Target, MOB-like protein phocein: MWRMDKTFHLCICIFRQFCLELNGLAVKLQSECHPDTCTQMTATEQWIFLCAAHKTPKECPAIDYTRHTLDGAACLLNSNKYFPSRVSIKESSVAKLGSVCRRIYRIFSHAYFHHRQIFDEYENETFLCHRFTKFVMKYNLMSKDNLIVPILEEEVQNSVSGESEA

Starting nanobody (VHH): QLQLVETGGGLVKPGGSLRLSCVVSGFSVKGSWMAWVRQAPGKELEWVSSITEAGVATYYEDSVKGRFTISTDNAKNTLYLQMSSLKPEDTAVYYCARIGDGPGTPPYDHWGQGTQVTVSS

Backbone model:
Amino acid sequence: MWRMDKTFHLCICIFRQFCLELNGLAVKLQSECHPDTCTQMTATEQWIFLCAAHKTPKECPAIDYTRHTLDGAACLLNSNKYFPSRVSIKESSVAKLGSVCRRIYRIFSHAYFHHRQIFDEYENETFLCHRFTKFVMKYNLMSKDNLIVPILEEEVQNSVSGESEA
Amino acid sequence: QLQLVETGGGLVKPGGSLRLSCVVSGFSVKGSWMAWVRQAPGKELEWVSSITEAGVATYYEDSVKGRFTISTDNAKNTLYLQMSSLKPEDTAVYYCARIGDGPGTPPYDHWGQGTQVTVSS
Repeated sequence: MWRMDKTFHLCICIFRQFCLELNGLAVKLQSECHPDTCTQMTATEQWIFLCAAHKTPKECPAIDYTRHTLDGAACLLNSNKYFPSRVSIKESSVAKLGSVCRRIYRIFSHAYFHHRQIFDEYENETFLCHRFTKFVMKYNLMSKDNLIVPILEEEVQNSVSGESEA
Repeated sequence: QLQLVETGGGLVKPGGSLRLSCVVSGFSVKGSWMAWVRQAPGKELEWVSSITEAGVATYYEDSVKGRFTISTDNAKNTLYLQMSSLKPEDTAVYYCARIGDGPGTPPYDHWGQGTQVTVSS
């Protein structure tokens, strides 16, 4: 479990690590998530997510959305303007991180609803979605209402019964 | 009720400046992907500028880049377009719009009424 500390620099380091691990999921998704068959970024049937990496809103294929979003996150995190390494982090930069987390989470949502075998195999090995979900909740980066992918209930219960007193 | 209300338009000479404001109610500008879109007389709607949620990215149409600046004041729930070095070609009705992620939709799901900008000698 994450500590309840609100150290923003630690939060950024942890988030960088998640972005690296998400590249691994993106590679696995390439085997099935093709531009000509997965033409939109969606989670449930109700939601088509527009790619924000372009001058105007664009309906990118899901795999392109995924790559554009991860590349954009890396670019933002390397921005000295918003994430300077040696000075205090502004509250507006925290909001930017929250916004990026919401867009990144759509990758998990898409994989869960549309590429379930790939999602389950990667999740069972890495617990990436589970760990990311706990991370964004700990640092108040996403509201619970936006966390629509079920995390492994038995893993959570086992962790609580075995580790809750740490 | 969702509302977007533009103000700040007017008549200005070439080279002049204006700041358009869009006061939003019913949703948060901070949490929204917002745009300015304009329509010159007899022309189609033209995207001008956009700002993604929390201002993570800003984008500009090529002809306004360097002259226009999109921004927000989250405390006032207001979107701005600062326009400088205005040209007669910038004459248009300027609309504030929200870019939606909703089901089966056009990219702009809510619009303001527009504000007229006229650049003339």

The site comprised a target loop around Gln46 to Pro57 and a neighbouring helical surface bearing Leu76, Ala95, Lys96, Val100, Arg103 and Arg106. All structures and binding effects were computed, and none was measured. Numbering is sequential along each chain and follows no antibody scheme. Each variant was made from, and compared with, the best design so far, called the reference.

## Variant 1

Ile99→Met + Gly102→Glu + Pro103→Gln was predicted to be harmful. In the starting CDR3, Ile99 rested on target Pro57, Pro103 met target Gln46, and Gly102 grazed target Gln46 to Ile48. The variant could not be placed reliably, so its contacts and the responsible swap remained unknown.

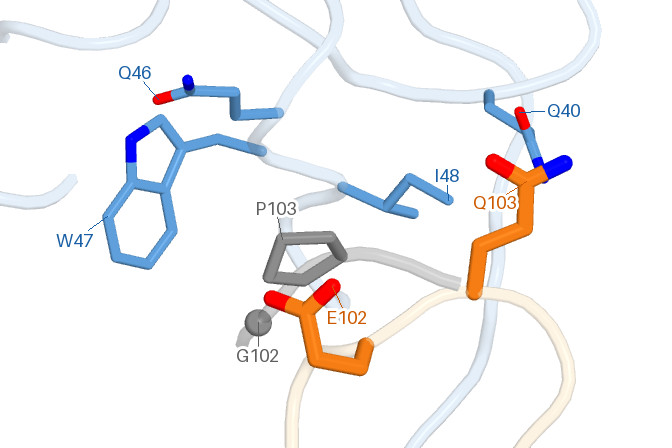
Pro103→Gln and Gly102→Glu overlaid on the reference pose near target Gln46, Trp47 and Ile48, with old side chains gray, new ones orange and target residues blue. These views use one predicted model apiece and draw its polar contacts as dashes; only those that persist from model to model count as bonds in the text.

## Variant 2

Val56→Ser + Gly104→Ser + Tyr108→Glu was also predicted to be harmful, and gave no dependable pose. Val56 in CDR2 had packed against target Leu76, Lys96 and Val100, whereas the two CDR3 residues made only glancing contacts. A small polar serine may have suited that largely nonpolar patch poorly, although it was not tested alone.

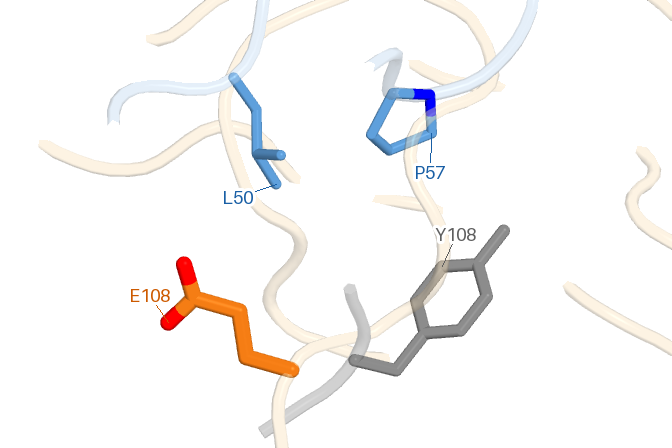
Tyr108→Glu overlaid on the reference pose beside target Leu50 and Pro57.

## Variant 3

Gly102→Lys + Pro103→Arg was predicted to be very helpful and became the reference. Where glycine had scarcely reached the target loop, Lys102 packed on target Trp47. Proline had only rested against target Gln46, but the arginine hydrogen-bonded to target Gln40, Thr42 and the Glu45 backbone, paired backbones with Gln46 and packed on Ile48. Longer side chains and a backbone NH, which proline lacks, probably let CDR3 engage the loop more fully.

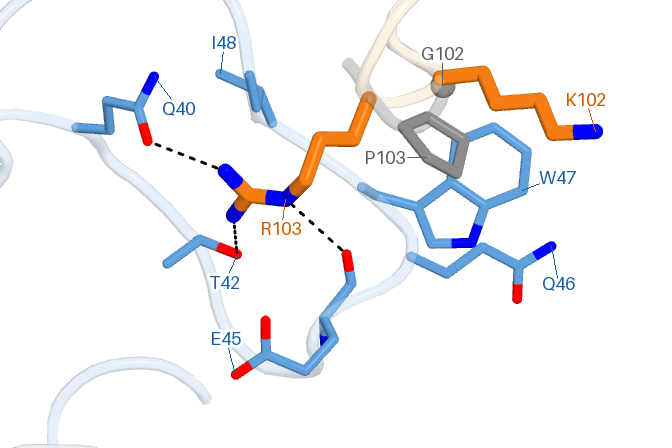
Pro103→Arg and Gly102→Lys with target Gln40, Thr42 and Glu45 to Ile48.

## Variant 4

For Gly100→Asp + Asp101→Met, the predicted effect was strongly harmful. In CDR3, Gly100 had brushed target Leu50, and Asp101 had shared a backbone hydrogen bond with target Ile48. No reliable complex emerged. Moving the negative charge by one position may have matched the nearby target arginines less well.

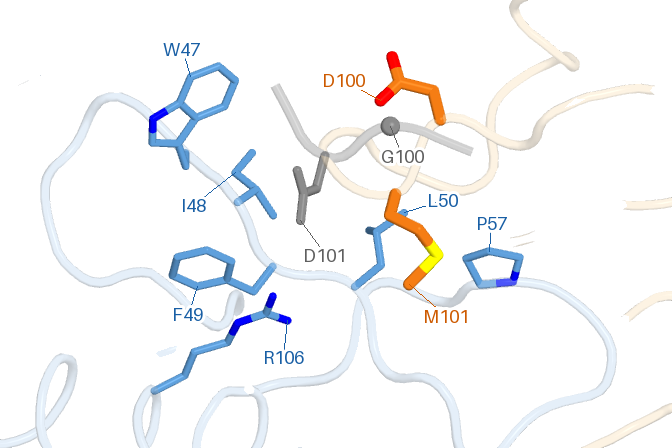
Asp101→Met and Gly100→Asp with target Trp47 to Leu50 and Arg106.

## Variant 5

Val56→Leu + Gly100→Asn + Pro107→Leu was predicted to be very harmful. Local contacts did not explain this: Leu56 added target Leu76, Asn100 still grazed target Leu50, and Leu107 stayed on target Pro57. Elsewhere, binder Asp101 moved its backbone bond from target Ile48 to Leu50 and gained a salt bridge to target Arg103. Binder Arg103 traded bonds to the target Glu45 and Gln46 backbones for one to Ile48.

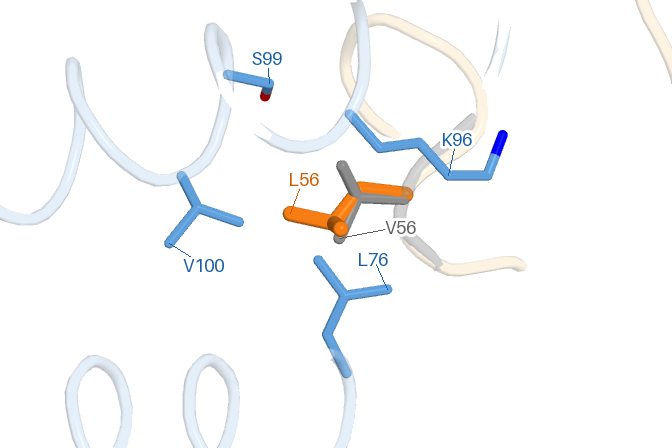
Val56→Leu among target Leu76, Lys96, Ser99 and Val100.

## Variant 6

Lys30→Tyr + Thr58→Ile + Gly100→Asn, predicted to be helpful, was carried forward. In CDR1, Tyr30 packed on target Ala95, which lysine had hardly reached. Position 58 still had no stable contact, and position 100 still skimmed target Leu50. Binder Asp101 shifted its backbone bond to target Leu50 and gained a salt bridge to target Arg103, while binder Lys102 gained target Phe49. Binder Arg103 lost its bonds to target Glu45 and Gln46. Either the aromatic packing or the CDR3 rearrangement could have supplied the benefit.

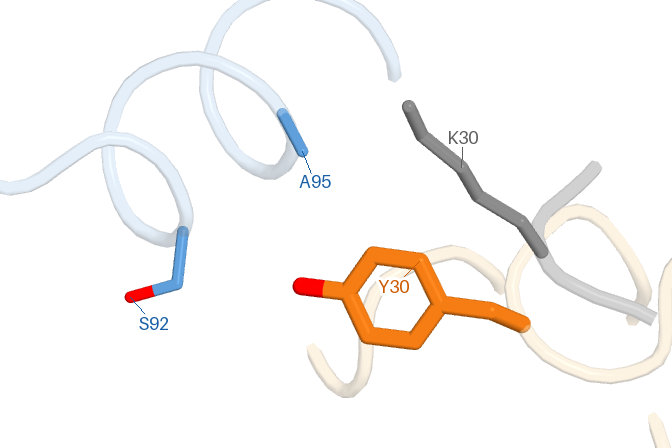
Lys30→Tyr beside target Ser92 and Ala95.

## Variant 7

Tyr30→Trp + Thr52→Phe + Val56→Trp was predicted to be severely harmful. Tyr30 and Val56 had lain against the target helix, and Thr52 had just reached target Ala52. Three larger side chains may have crowded the interface, but no trustworthy pose was available to confirm this.

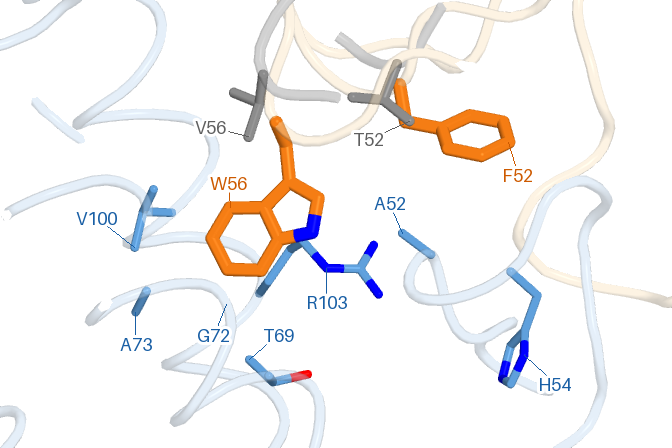
Val56→Trp and Thr52→Phe with target Ala52, His54, Val100 and Arg103.

## Variant 8

On its own, Asp101→Asn was predicted to be harmful. The aspartate had formed salt bridges with target Arg103 and Arg106. The neutral asparagine lost both, although it packed on target Trp47 and bonded to the Ile48 and Leu50 backbones. Binder Arg103 regained loop contacts, while binder Lys102 and Pro107 lost target Phe49 and Pro57, respectively. Because the two side chains are similar in size, the missing charge was the likeliest cause.

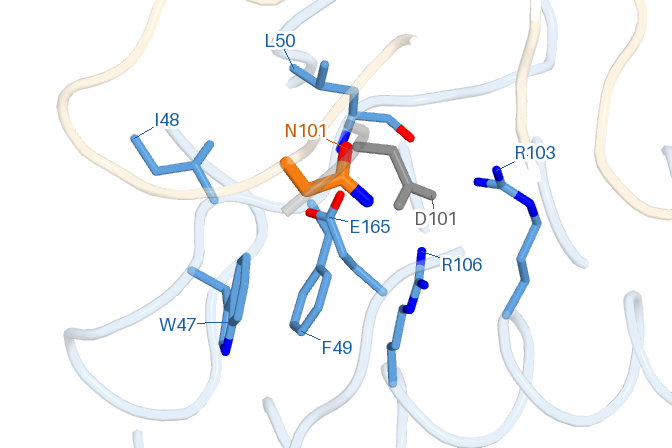
Asp101→Asn with target Trp47 to Leu50, Arg103 and Arg106.

## Variant 9

The single swap Tyr59→Gln was predicted to be strongly harmful and left the binder without a credible placement. This CDR2 tyrosine had hydrogen-bonded to the target Ala52 backbone while lying against His54 and Lys55. Glutamine can also donate a hydrogen bond, but presumably could not reproduce the ring's reach and flat packing surface.

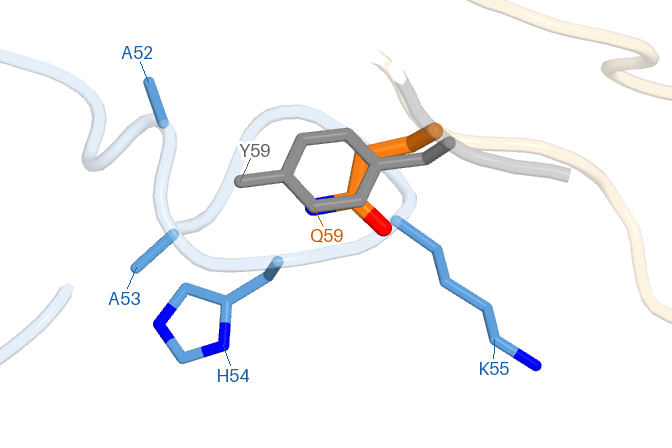
Tyr59→Gln beside target Ala52 to Lys55.

## Variant 10

With Val56→Tyr + Asp101→Val, the predicted effect was very harmful, and the pose was uncertain. Val56 had contacted target Lys96 and Val100. Valine at 101 could not replace the salt bridges to target Arg103 and Arg106, a plausible cause given variant 8. The tyrosine's contribution could not be separated.

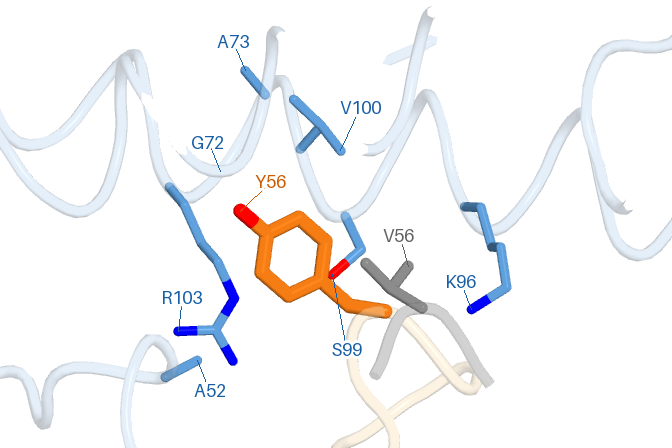
Val56→Tyr with target Lys96, Ser99, Val100 and Arg103.

## Variant 11

Ala54→Tyr + Tyr59→Leu + Ile99→Trp was predicted to be highly harmful. Ala54 had sat against target Ala95 and Lys96, bonding to the latter through its backbone, and Ile99 had touched target Pro57. With no reliable structure, crowding at either position and loss of the Tyr59 ring and hydroxyl all remained possible causes.

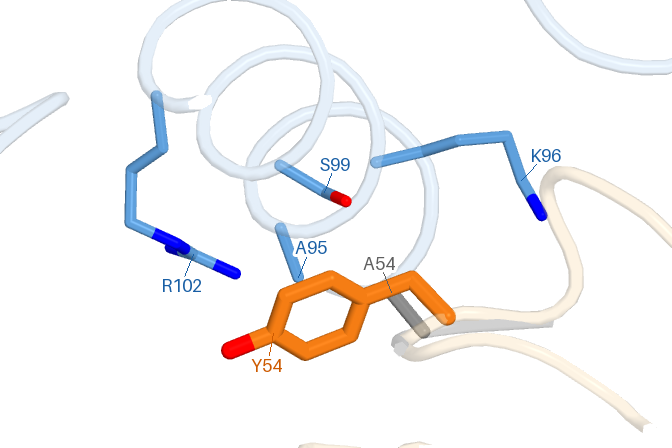
Ala54→Tyr near target Ala95, Lys96, Ser99 and Arg102.

## Variant 12

Lys102→Gly was predicted to be harmless but brought no clear gain, so the reference kept lysine. Packing on target Trp47, Phe49 and Glu165 gave way to a backbone hydrogen bond with target Ile48, and binder Pro107 lost contact with target Pro57. The lysine side chain thus seemed dispensable, suggesting that Pro103→Arg had mattered more in variant 3.

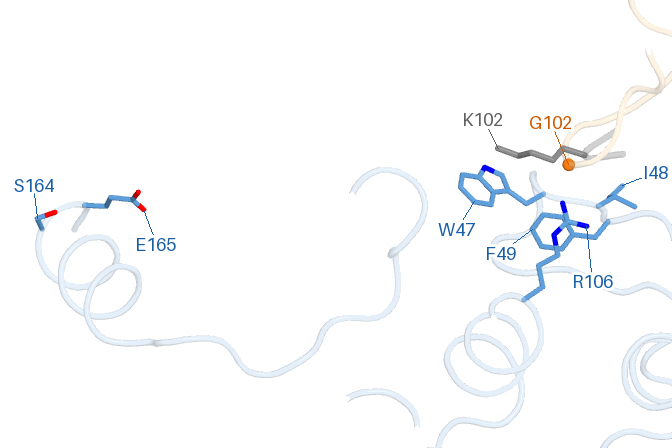
Lys102→Gly with target Trp47, Ile48, Phe49 and Glu165.

## Variant 13

Trp33→Glu + Ala54→Asp + Tyr59→His was very harmful in the prediction and yielded no convincing complex. Trp33 in CDR1 had spanned target Cys51, Ala52, Pro57 and Arg103, while Ala54 met the target helix and Tyr59 the loop. Although the site is rich in basic residues, added acids apparently could not compensate for disturbing that packing.

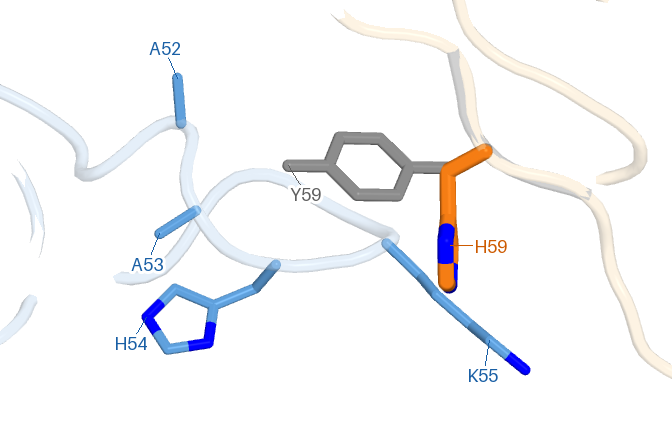
Tyr59→His overlaid on the reference pose beside target Ala52 to Lys55.

## Variant 14

Glu53→Tyr + Tyr59→Leu + Arg103→Tyr was predicted to be severely harmful, with the pose unresolved. The swaps removed the CDR2 carboxylate that paired with target Arg103, the Tyr59 ring, and a binder arginine that only skimmed target Trp47 and Ile48. Given variant 9, losing Tyr59 might have sufficed.

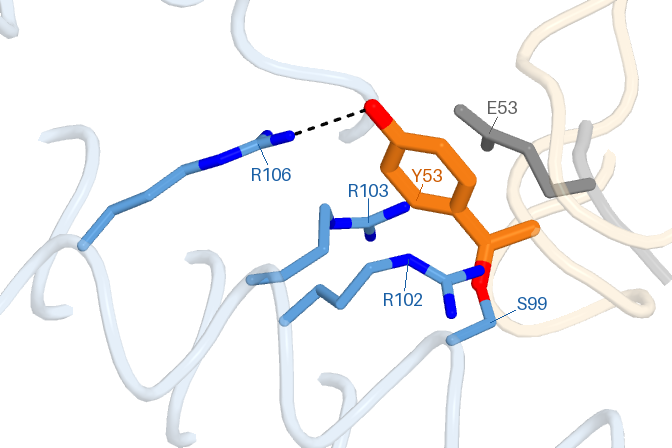
Glu53→Tyr with target Ser99, Arg102, Arg103 and Arg106.

## Variant 15

Val56→Leu alone was predicted to be helpful and gave the new reference. Leucine kept valine's contacts with target Lys96 and Val100 and extended to Leu76, probably filling the nonpolar patch better. Since Gly100→Asn had also appeared in a helpful variant, the harm in variant 5 likely arose from Pro107→Leu or from that particular combination.

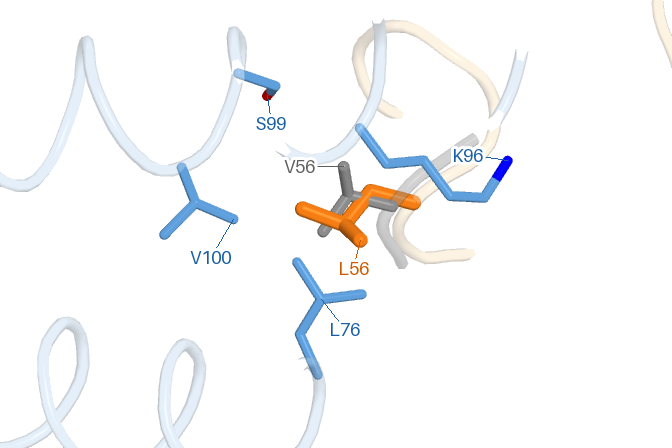
Val56→Leu with target Leu76, Lys96, Ser99 and Val100.

## Variant 16

For Trp33→Tyr + Gly55→Trp + Asp101→Ile, a strongly harmful effect was predicted, and no pose could be trusted. The swaps shrank the ring lying on target Ala52 and Pro57, added bulk beside target Lys96, and removed the charge paired with target Arg103 and Arg106. The result agreed with the other losses of Asp101, though any of the three could have contributed.

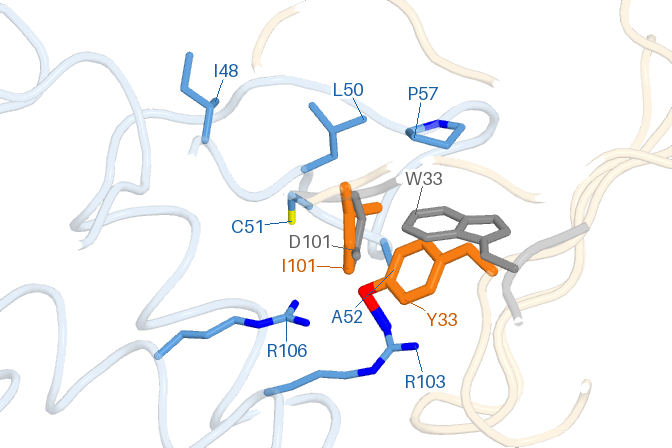
Trp33→Tyr and Asp101→Ile with target Leu50, Ala52, Pro57, Arg103 and Arg106.

## Variant 17

Leu56→Tyr + Lys102→Met + Pro107→Trp was predicted to be essentially neutral and was not adopted. Tyr56 retained target Leu76 and Val100 but lost Lys96, Met102 reproduced the lysine's contacts, and Trp107 covered target Leu50 as well as Pro57. Binder Glu53 gained contacts with target Ser99 and a salt bridge to target Arg102, while binder Thr105 stopped packing on target Glu59. Gains and losses apparently balanced. Tolerance of Tyr56 here pointed to Asp101→Val as the likelier problem in variant 10.

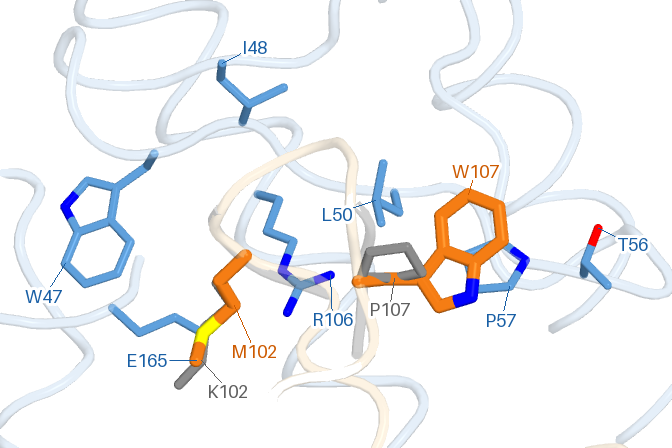
Lys102→Met and Pro107→Trp with target Trp47, Ile48, Leu50 and Pro57.

## Final design and target preferences

The best design overall was variant 15: QLQLVETGGGLVKPGGSLRLSCVVSGFSVYGSWMAWVRQAPGKELEWVSSITEAGLAIYYEDSVKGRFTISTDNAKNTLYLQMSSLKPEDTAVYYCARINDKRGTPPYDHWGQGTQVTVSS

It carried Lys30→Tyr + Val56→Leu + Thr58→Ile + Gly100→Asn + Gly102→Lys + Pro103→Arg. Its interface was modelled with confidence, and its predicted binding was far better than that of the starting nanobody.

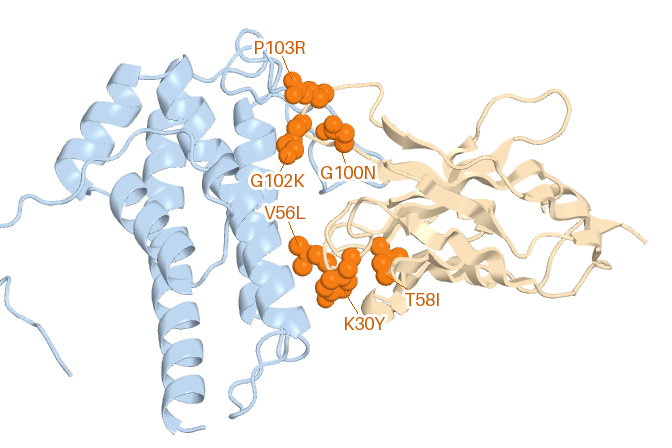
The final complex, with the target pale blue, the binder pale orange and side chains differing from the start as orange spheres.

Along the target loop, the predictions favored aromatic packing and backbone hydrogen bonds. Binder Tyr59 had the clearest support, while Trp33 was tested only in combinations. Binder Ile99 and Pro107 lay on target Pro57, and the unvaried binder Trp47, Ser50 and Asp62 surrounded target Lys55. Binder residues 102 to 104 paired backbones with target Ile48, with arginine favored at 103 and lysine, glycine or methionine tolerated at 102.

Against the helical surface, the predictions favored aspartate at binder position 101, facing target Arg103 and Arg106, and leucine over valine at 56, reaching target Leu76. The acidic Glu53, small Ala54 and aromatic Tyr30 completed this face of the binder, although none was tested alone. The changes most clearly disfavored were replacing Tyr59 and removing the charge of Asp101. Combinations that put large aromatics at binder positions 52 to 55 also fared poorly, whereas Tyr56 and Trp107 were accommodated in one variant.